Client: The target is a galaxin-like repeats domain-containing protein from Tylenchina, possibly just one domain of it: MYGIMCCGDEPSNQFEEICCENVPRRRKQSSSFIDRCCGNQTLAYDQTCCQGVVHNIPSGECCGKMAYARNSFNTLCCDEMLLTNVDPSLICCGKNAYDGGKREICCGGQVSLKELFDGCCNIYNTAEYQQYNTRTQICCDKPIERLGKTKCCYLKDAQGRFYPASYDSSSQCCTFPFLEITNKNENGTCT

The starting minibinder is: MNVDFSAIPNLDHHEIGFLEQLLEEYQQTGDKEQFWEIFEEQAQYFKNPDARESVREVFREVIR

Predicted structure:
């Protein structure tokens, strides 16, 4: 039964109002019982609610607090960042748009030109990424300068998990099953 | 034998590097029991379970 009801501590006429987060709000049209709440505001049937923000877009898509029409071209939603006027061939790299790998690299949500950085190194045992120049650097546990014959060797930590370490393969050896870095023998060989 | 681990989605660079080193060691020793022991020991640390299972399937085909 509709009529006077409590909305929070206030009386509310349900013909004229909808209770949104304990605040009575006027319906967009009297006796429009299809109105809903968008946060503490009313939401009409021809509006879109995005994270508590009302938008005058019927049946819209949300990108964070922003809304856009479902058939929008040149619009891209990247991690709740609404990007407009973007070339439709671009795709998301974190909150940015990039060319999908043609001339750019996406590394940890950061976009760069491949002529500067053409590799993406996950810093070992973190959620961090660092773009690097594969022509001059190597990614073992992190990017380091490639000095001659630098390589990666996978060693065991105190918990028994394999982790990457760098070594100079011109003077050192990476061995299994002991998973250690040792110096080469006097004759330049590995045991 | 060559395995293209970069063709398996959701393997990170460190996982690929480890797998390549493990396979290279097997090619030198021929020790299947050591290979599988090391792989299964470390499989629990792979970030993506589907990628881990894909690698296991590949290794079942190439490690005889």
């Amino acid at each position: 039964m509709y009529g006077i009801m409590c909305c929070g501590d206030e009386p509310s006429n349900q013909f004229e109002e909808i209770c949104c987060e304990n605040v009575p709000r006027r319906r967009k049209q009297s006796s429009s019982f299809i109105d809903r709440c968008c946060g503490n505001q009313t939401l009409a049937y021809d509006q879109t609610c995005c994270q508590g923000v009302v938008h005058n877009i019927p049946s819209g898509e949300c990108c964070g607090k922003m809304a856009y029409a479902r058939n929008s071209f040149n619009t891209l939603c990247c991690d709740e960042m609404l990007l407009t006027n973007v070339d439709p061939s671009l795709i998301c790299c974190g909150k940015n748009a990039y060319d999908g790998g043609k001339r750019e690299i996406c590394c940890g949500g950061q976009v760069s030109l491949k002529e500067l950085f053409d590799g993406c190194c996950n810093i070992y045992n973190t959620a961090e990424y660092q773009q690097y120049n594969t022509r001059t650097q190597i990614c073992c546990d992190k990017p380091i300068e490639r000095l001659g014959k630098t390589k990666c060797c996978y060693l065991k930590d105190a918990q028994g998990r394999f982790y990457p370490a760098s070594y100079d393969s011109s003077s050192q050896c990476c061995t299994f099953p002991f998973l250690e870095i040792t110096n080469k023998n006097e004759n330049g060989t590995c045991t | 034998m060559n395995v293209d681990f970069s063709a398996i989605p959701n393997l990170d660079h460190h996982e690929i590097g480890f797998l390549e080193q493990l396979l290279e060691e097997y090619q030198q020793t021929g020790d299947k029991e050591q290979f599988w022991e090391i792989f299964e020991e470390q499989a629990q640390y792979f970030k993506n379970p589907d990628a881990r299972e894909s690698v296991r399937e590949v290794f079942r085909e190439v490690i005889r």

Consultant: All structures and binding effects here are computed, not measured.

Client: The first trial is D12N, at a binder loop residue with no steady target contact. Should it be considered a downgrade from the starting design?

Consultant: No, it is predicted to be essentially a lateral move. Asn12 makes no lasting contact either, so the charge here seems unimportant. The starting design remains the incumbent.

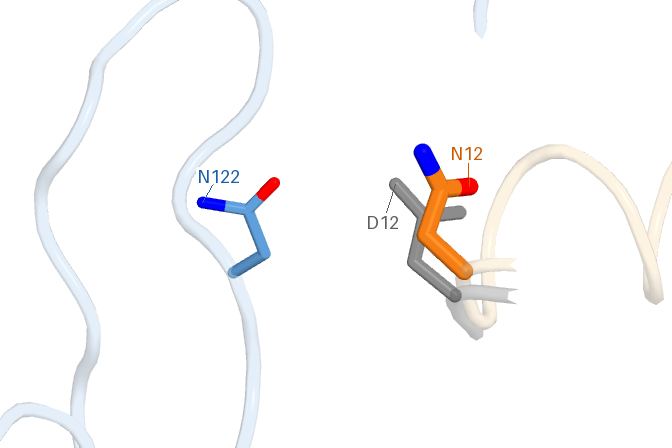
D12N near the target's Asn122, with the old side chain gray, the new one orange and target residues blue. Throughout, dashed lines are the polar contacts of just the one model drawn; some don't hold up in repeat predictions, and the text doesn't count them.

Client: Glu41, on the binder's second helix, forms a salt bridge with the target's Lys156. Is E41K harmful or helpful?

Consultant: Neither, by the predictions, and the incumbent stays. Lys41 only grazes the target's Gln159, and the binder's Phe18 loses contact with the target's Tyr154. The salt bridge appears dispensable, perhaps because water competes for exposed charges.

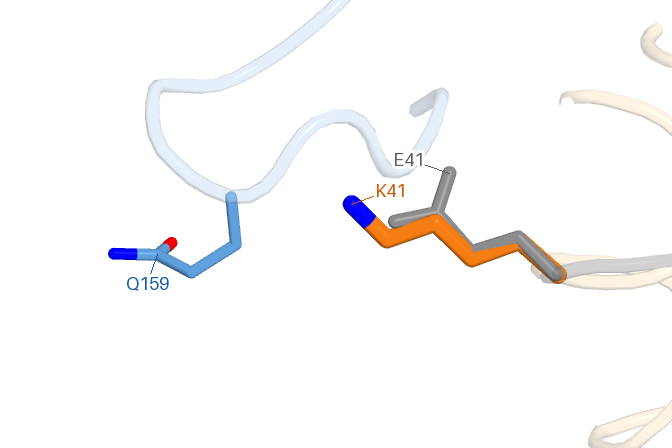
E41K and the target's Gln159, with the old binder laid onto the new pose.

Client: Phe18, on the first helix, rests against the target's Tyr154 and Phe162. With F18N, does the binder become less sticky?

Consultant: Yes, it is predicted to be less sticky, so the replacement is dropped. No reliable pose emerges. In this design, short, polar asparagine may be a poor substitute for a ring covering aromatic neighbors.

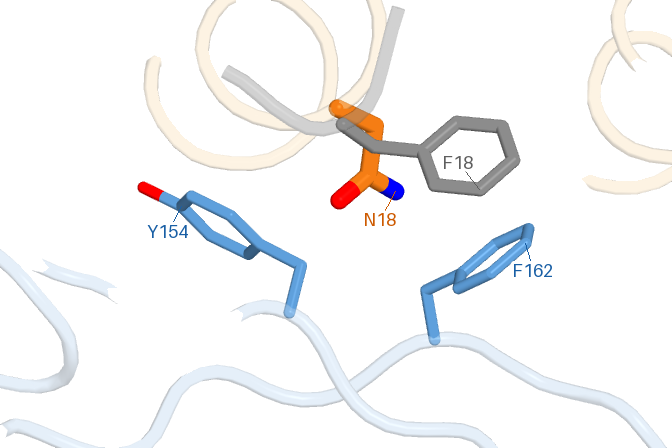
F18N with the target's Tyr154 and Phe162.

Client: His14, also on the first helix, hydrogen-bonds to the backbone of the target's Asn122 and Cys140 and lies against Tyr124 and Pro164. Does binding survive H14M intact?

Consultant: Yes, predicted binding is intact, though no better, so histidine stays. Met14 gives up the hydrogen bonds but still touches Tyr124 and Pro164, suggesting that filling this space may be enough.

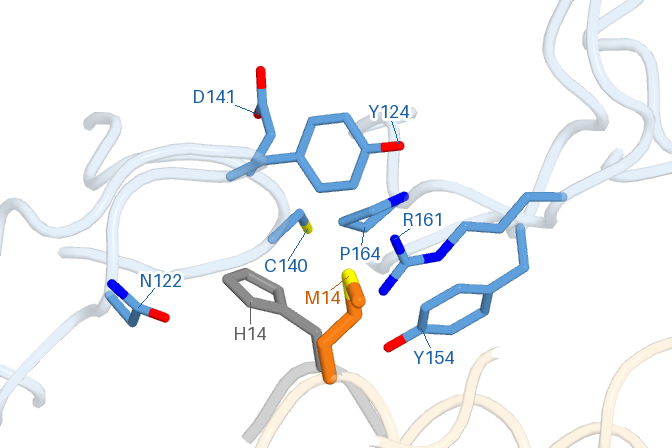
H14M amid target residues including Asn122, Tyr124, Cys140 and Pro164.

Client: Glu25, further along that helix, touches the target's Phe176. Is E25W a downgrade?

Consultant: No, it is a predicted upgrade and becomes the incumbent. Trp25 lies against the target's Phe176 and Pro177, and the binder's Phe18 and Leu22 now reach Phe176 too. A broad indole probably suits this nonpolar loop better than a carboxylate does.

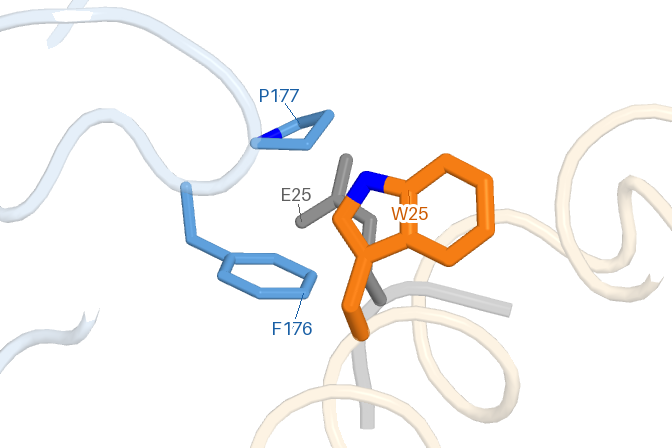
E25W with the target's Phe176 and Pro177.

Client: Next is H14Y/Q21K/Q42L. The binder's His14 now hydrogen-bonds to the target's Asn122 and Tyr154 and touches Tyr124. Gln21, on the first helix, bonds to Tyr154's backbone and touches Phe176; Gln42, on the second, bonds to Phe162's backbone and leans on that residue. Harmful or helpful?

Consultant: Very harmful, the predictions say, and the set is discarded. The binder has no dependable placement. Disrupting hydrogen bonds on both helices could be responsible, but no single replacement can be blamed.

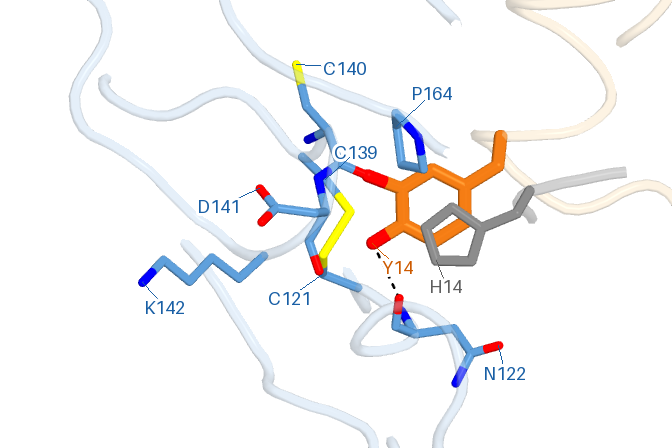
H14Y near target residues including Asn122, Cys140 and Pro164.

Client: In the binder, Gly17 on the first helix brushes the target's Tyr154, Phe18 contacts Tyr154, Phe162 and Phe176, and Tyr45 on the second helix lies along Arg161. Does G17D/F18L/Y45P make it less sticky?

Consultant: Yes, far less sticky in the predictions, with no trustworthy pose, so the incumbent stands. Proline can disrupt a helix, leucine offers less surface than phenylalanine, and aspartate adds a charge beside a ring. Any of these might contribute.

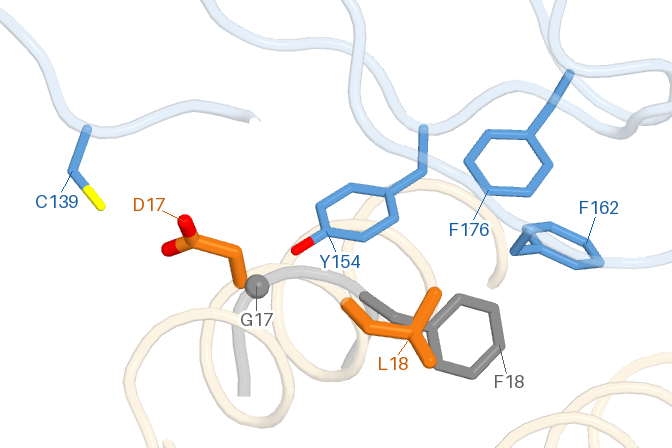
F18L and G17D with the target's Cys139, Tyr154, Phe162 and Phe176.

Client: Does binding survive Y45F intact, where the binder's tyrosine lies along the target's Arg161?

Consultant: No, predicted binding weakens, and tyrosine stays. Phe45 still meets Arg161 and also touches the target's Gly160. The hydroxyl may help in this setting, but the contacts don't explain the loss.

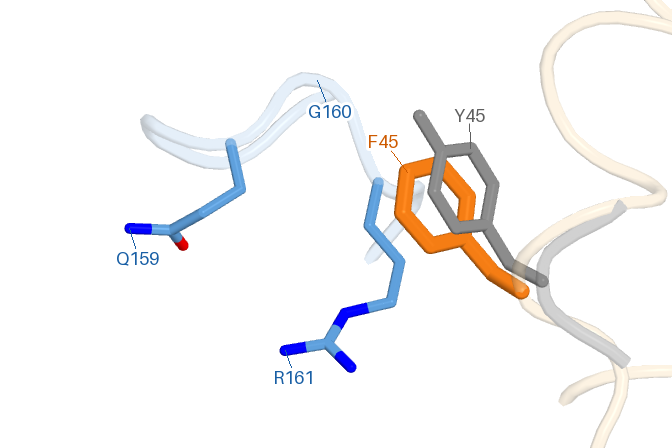
Y45F with the target's Gln159, Gly160 and Arg161.

Client: H14D/G17A/Q21D alters first-helix residues that all touch the target's Tyr154, with His14 also bonding to Asn122. Should we consider it a downgrade?

Consultant: Yes, a large predicted downgrade, and it is set aside. The pose is uncertain. Short, charged aspartates may be unable to reproduce the backbone bonds and aromatic contacts, though their effects can't be separated from alanine's.

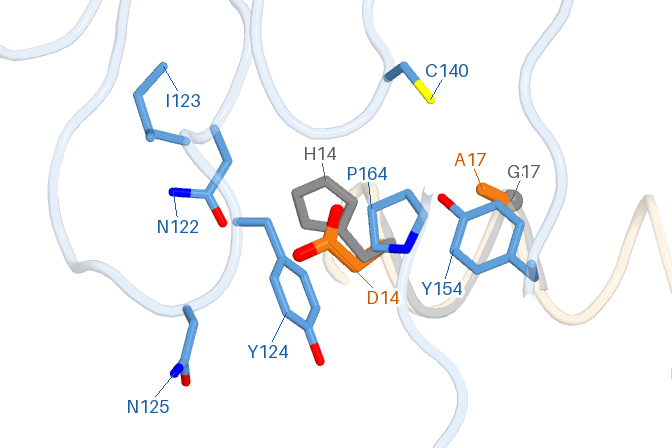
H14D and G17A near the target's Asn122, Tyr124 and Tyr154, with the variant laid onto the earlier design's pose.

Client: What about H14P, replacing the binder histidine that engages the target's Asn122, Tyr124 and Tyr154: harmful or helpful?

Consultant: Harmful, as modelled, so it isn't kept. Pro14 only skims Tyr154 and Phe162, while the binder's Phe18 loses Tyr154 and its Ile38 loses Phe162. Unlike methionine, proline probably lacks the reach to fill this site, and it may distort the helix.

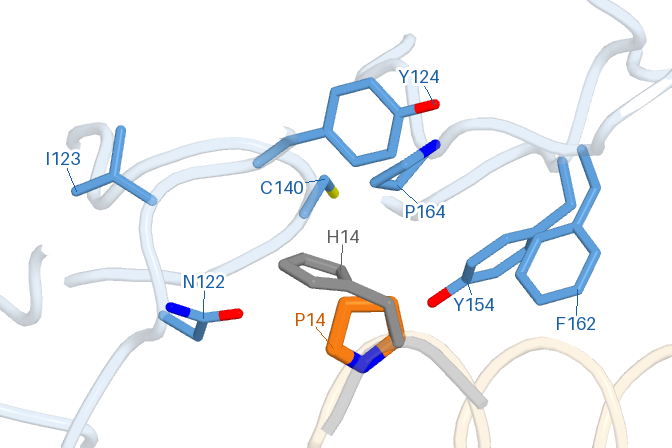
H14P among target residues including Asn122, Tyr124, Tyr154 and Phe162.

Client: H14Q/F18K/I38V replaces that histidine, the binder phenylalanine among the target's aromatics, and Ile38, which sits on the second helix against the target's Phe162 and Pro177. Is the binder less sticky?

Consultant: Yes, much less by prediction, and the incumbent holds. No convincing pose is found. Lysine's charge among aromatic rings is a plausible cause, but the other replacements could matter too.

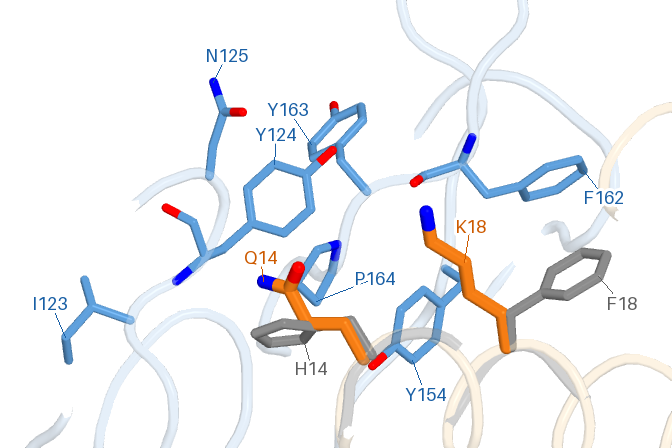
H14Q and F18K near the target's Tyr124, Tyr154 and Phe162, with the variant laid onto the earlier design's pose.

Client: Does binding survive I38Q intact, given the binder isoleucine's contacts with the target's Phe162 and Pro177?

Consultant: Yes, and it is predicted to improve, making this the incumbent. Gln38 hydrogen-bonds to the target's Lys156 and lies against Phe176. The binder's Phe18, Gln21 and Leu22 leave Phe176, but Gln21 and Trp25 gain Phe178, and His14 settles against Tyr154. Glutamine likely suits a spot where a charged group borders a nonpolar surface.

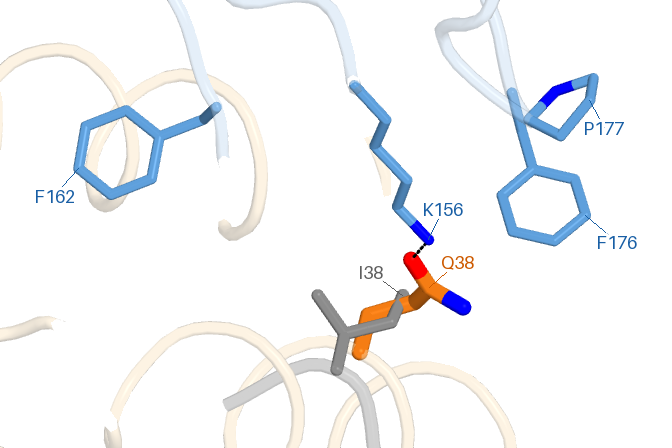
I38Q with the target's Lys156, Phe162, Phe176 and Pro177.

Client: The binder's Phe18 now touches the target's Tyr154 and Phe162. Is F18Q a downgrade from the incumbent?

Consultant: Yes, a large one in the predictions, and it is not adopted. Gln18 touches both rings, and the binder's His14 gains packing with the target's Asn122. However, Trp25 loses the target's Phe178, and Gln42 loses its backbone bonds to Gly160 and Phe162. In this background, the phenyl ring may help seat both helices.

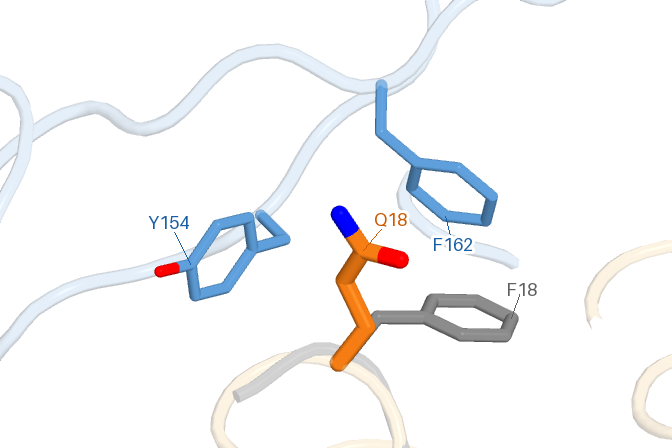
F18Q with the target's Tyr154 and Phe162.

Client: Now H13Q/F18Q/Y45F. The binder's His13, on the first helix, touches the target's Cys139 and bonds to its backbone. Phe18 meets Tyr154 and Phe162, while Tyr45 lies along Arg161 and now bonds to Gln159's backbone. Harmful or helpful?

Consultant: Helpful, according to the predictions, and all three enter the incumbent. Gln13 hydrogen-bonds to the backbone of the target's Cys120 and Asn122, Gln18 keeps both aromatic contacts, and Phe45 covers Gly160 and Arg161. The gains and losses elsewhere match those of F18Q alone, so those losses can't by themselves explain that earlier drop. Since F18Q and Y45F each fared worse singly, Gln13's grip on the target strand may compensate. But H13Q is never tried alone, so the credit belongs to the combination.

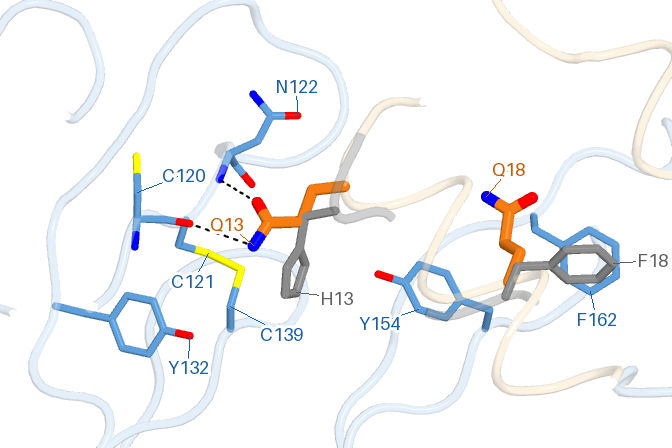
H13Q and F18Q with target residues including Cys120, Asn122, Cys139, Tyr154 and Phe162.

Client: Ile16, on the binder's first helix, has no regular contact with the target. Does I16V make it less sticky?

Consultant: No, it is expected to be equally sticky, and isoleucine stays. Val16 is also out of contact, which probably explains why trimming it matters little.

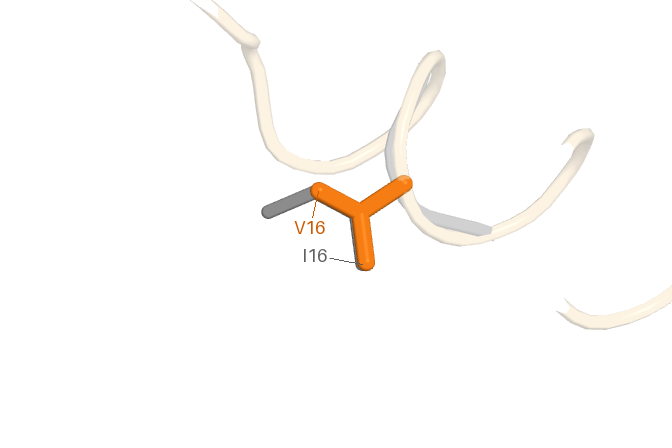
I16V, with no target residue close enough to be drawn.

Client: The binder's Gly17 just brushes the target's Tyr154. Does binding survive G17K intact?

Consultant: Yes, intact as computed, leaving the incumbent unchanged. Lys17 lies along Tyr154 and hydrogen-bonds to the backbone of the target's Cys139. There is room for a long side chain, though the cost of immobilizing it may cancel the gain.

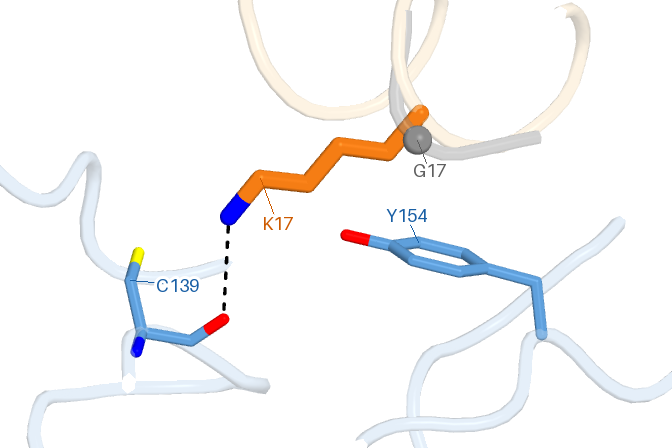
G17K with the target's Cys139 and Tyr154.

Client: The binder's Gln18 sits against the target's Tyr154 and Phe162. Would Q18T count as a downgrade?

Consultant: No, essentially a lateral move in the predictions, so glutamine stays. Thr18 touches both rings, the binder's Trp25 regains the target's Phe178, and Gln42 recovers its backbone bonds to Gly160 and Phe162. With Gln13 and Phe45 present, position 18 seems not to need a ring.

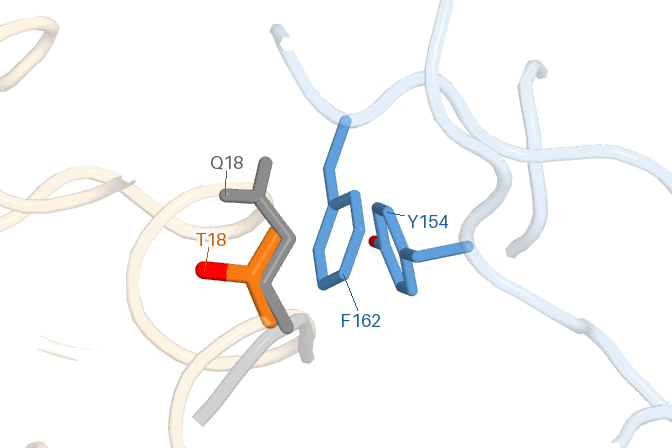
Q18T with the target's Tyr154 and Phe162.

Client: Val58, on the binder's third helix, makes no sustained target contact. Is V58S harmful or helpful?

Consultant: Neither, as predicted, and it isn't carried forward. Ser58 likewise stays off the interface, the likely reason it has little effect.

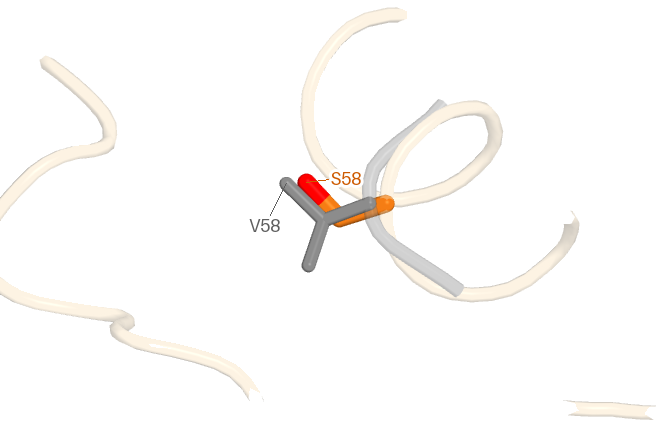
V58S, with no target residue close enough to be drawn.

Client: Which design is best overall?

Consultant: The one carrying H13Q/F18Q/E25W/I38Q/Y45F, predicted to bind far better than the start, with a confidently modelled interface: MNVDFSAIPNLDQHEIGQLEQLLEWYQQTGDKEQFWEQFEEQAQFFKNPDARESVREVFREVIR

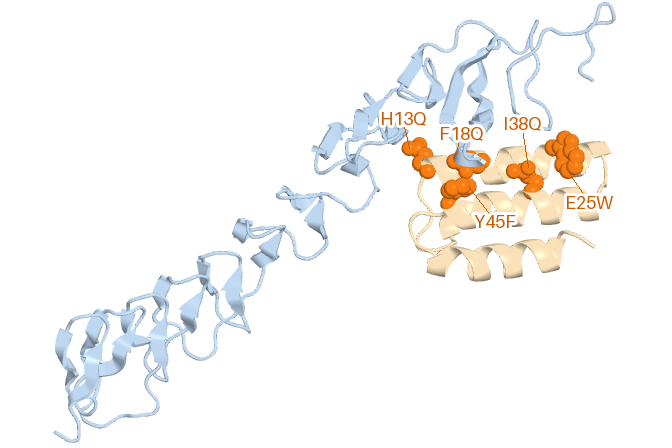
The whole final complex, with the target pale blue, the binder pale orange and side chains that differ from the start as orange spheres.

Client: What does this target want from a binder?

Consultant: The predictions favor hydrogen bonds to its exposed backbone, together with cover for its aromatic rings. On the binder's first helix, that means glutamine at 13 reaching Cys120 and Asn122, histidine or a space-filling methionine at 14 beside Tyr124, glutamine at 21 bonding to Tyr154, and a large aromatic at 25 against Phe176. On the second, they favor glutamine at 38, bridging Lys156 and Phe176 with the binder's Gln34 also on that ring, glutamine at 42 against Phe162, and a ring at 45 along Arg161.

Position 18, against Tyr154 and Phe162, depends on context: phenylalanine is preferred with His13 and Tyr45, while glutamine or threonine serves alongside Gln13 and Phe45. Positions 12, 16, 17, 41 and 58 tolerate the single replacements tried. The predictions argue against proline at 14, against a polar residue at 18 or phenylalanine at 45 introduced alone, and against combinations that put proline or new charges into the contact face.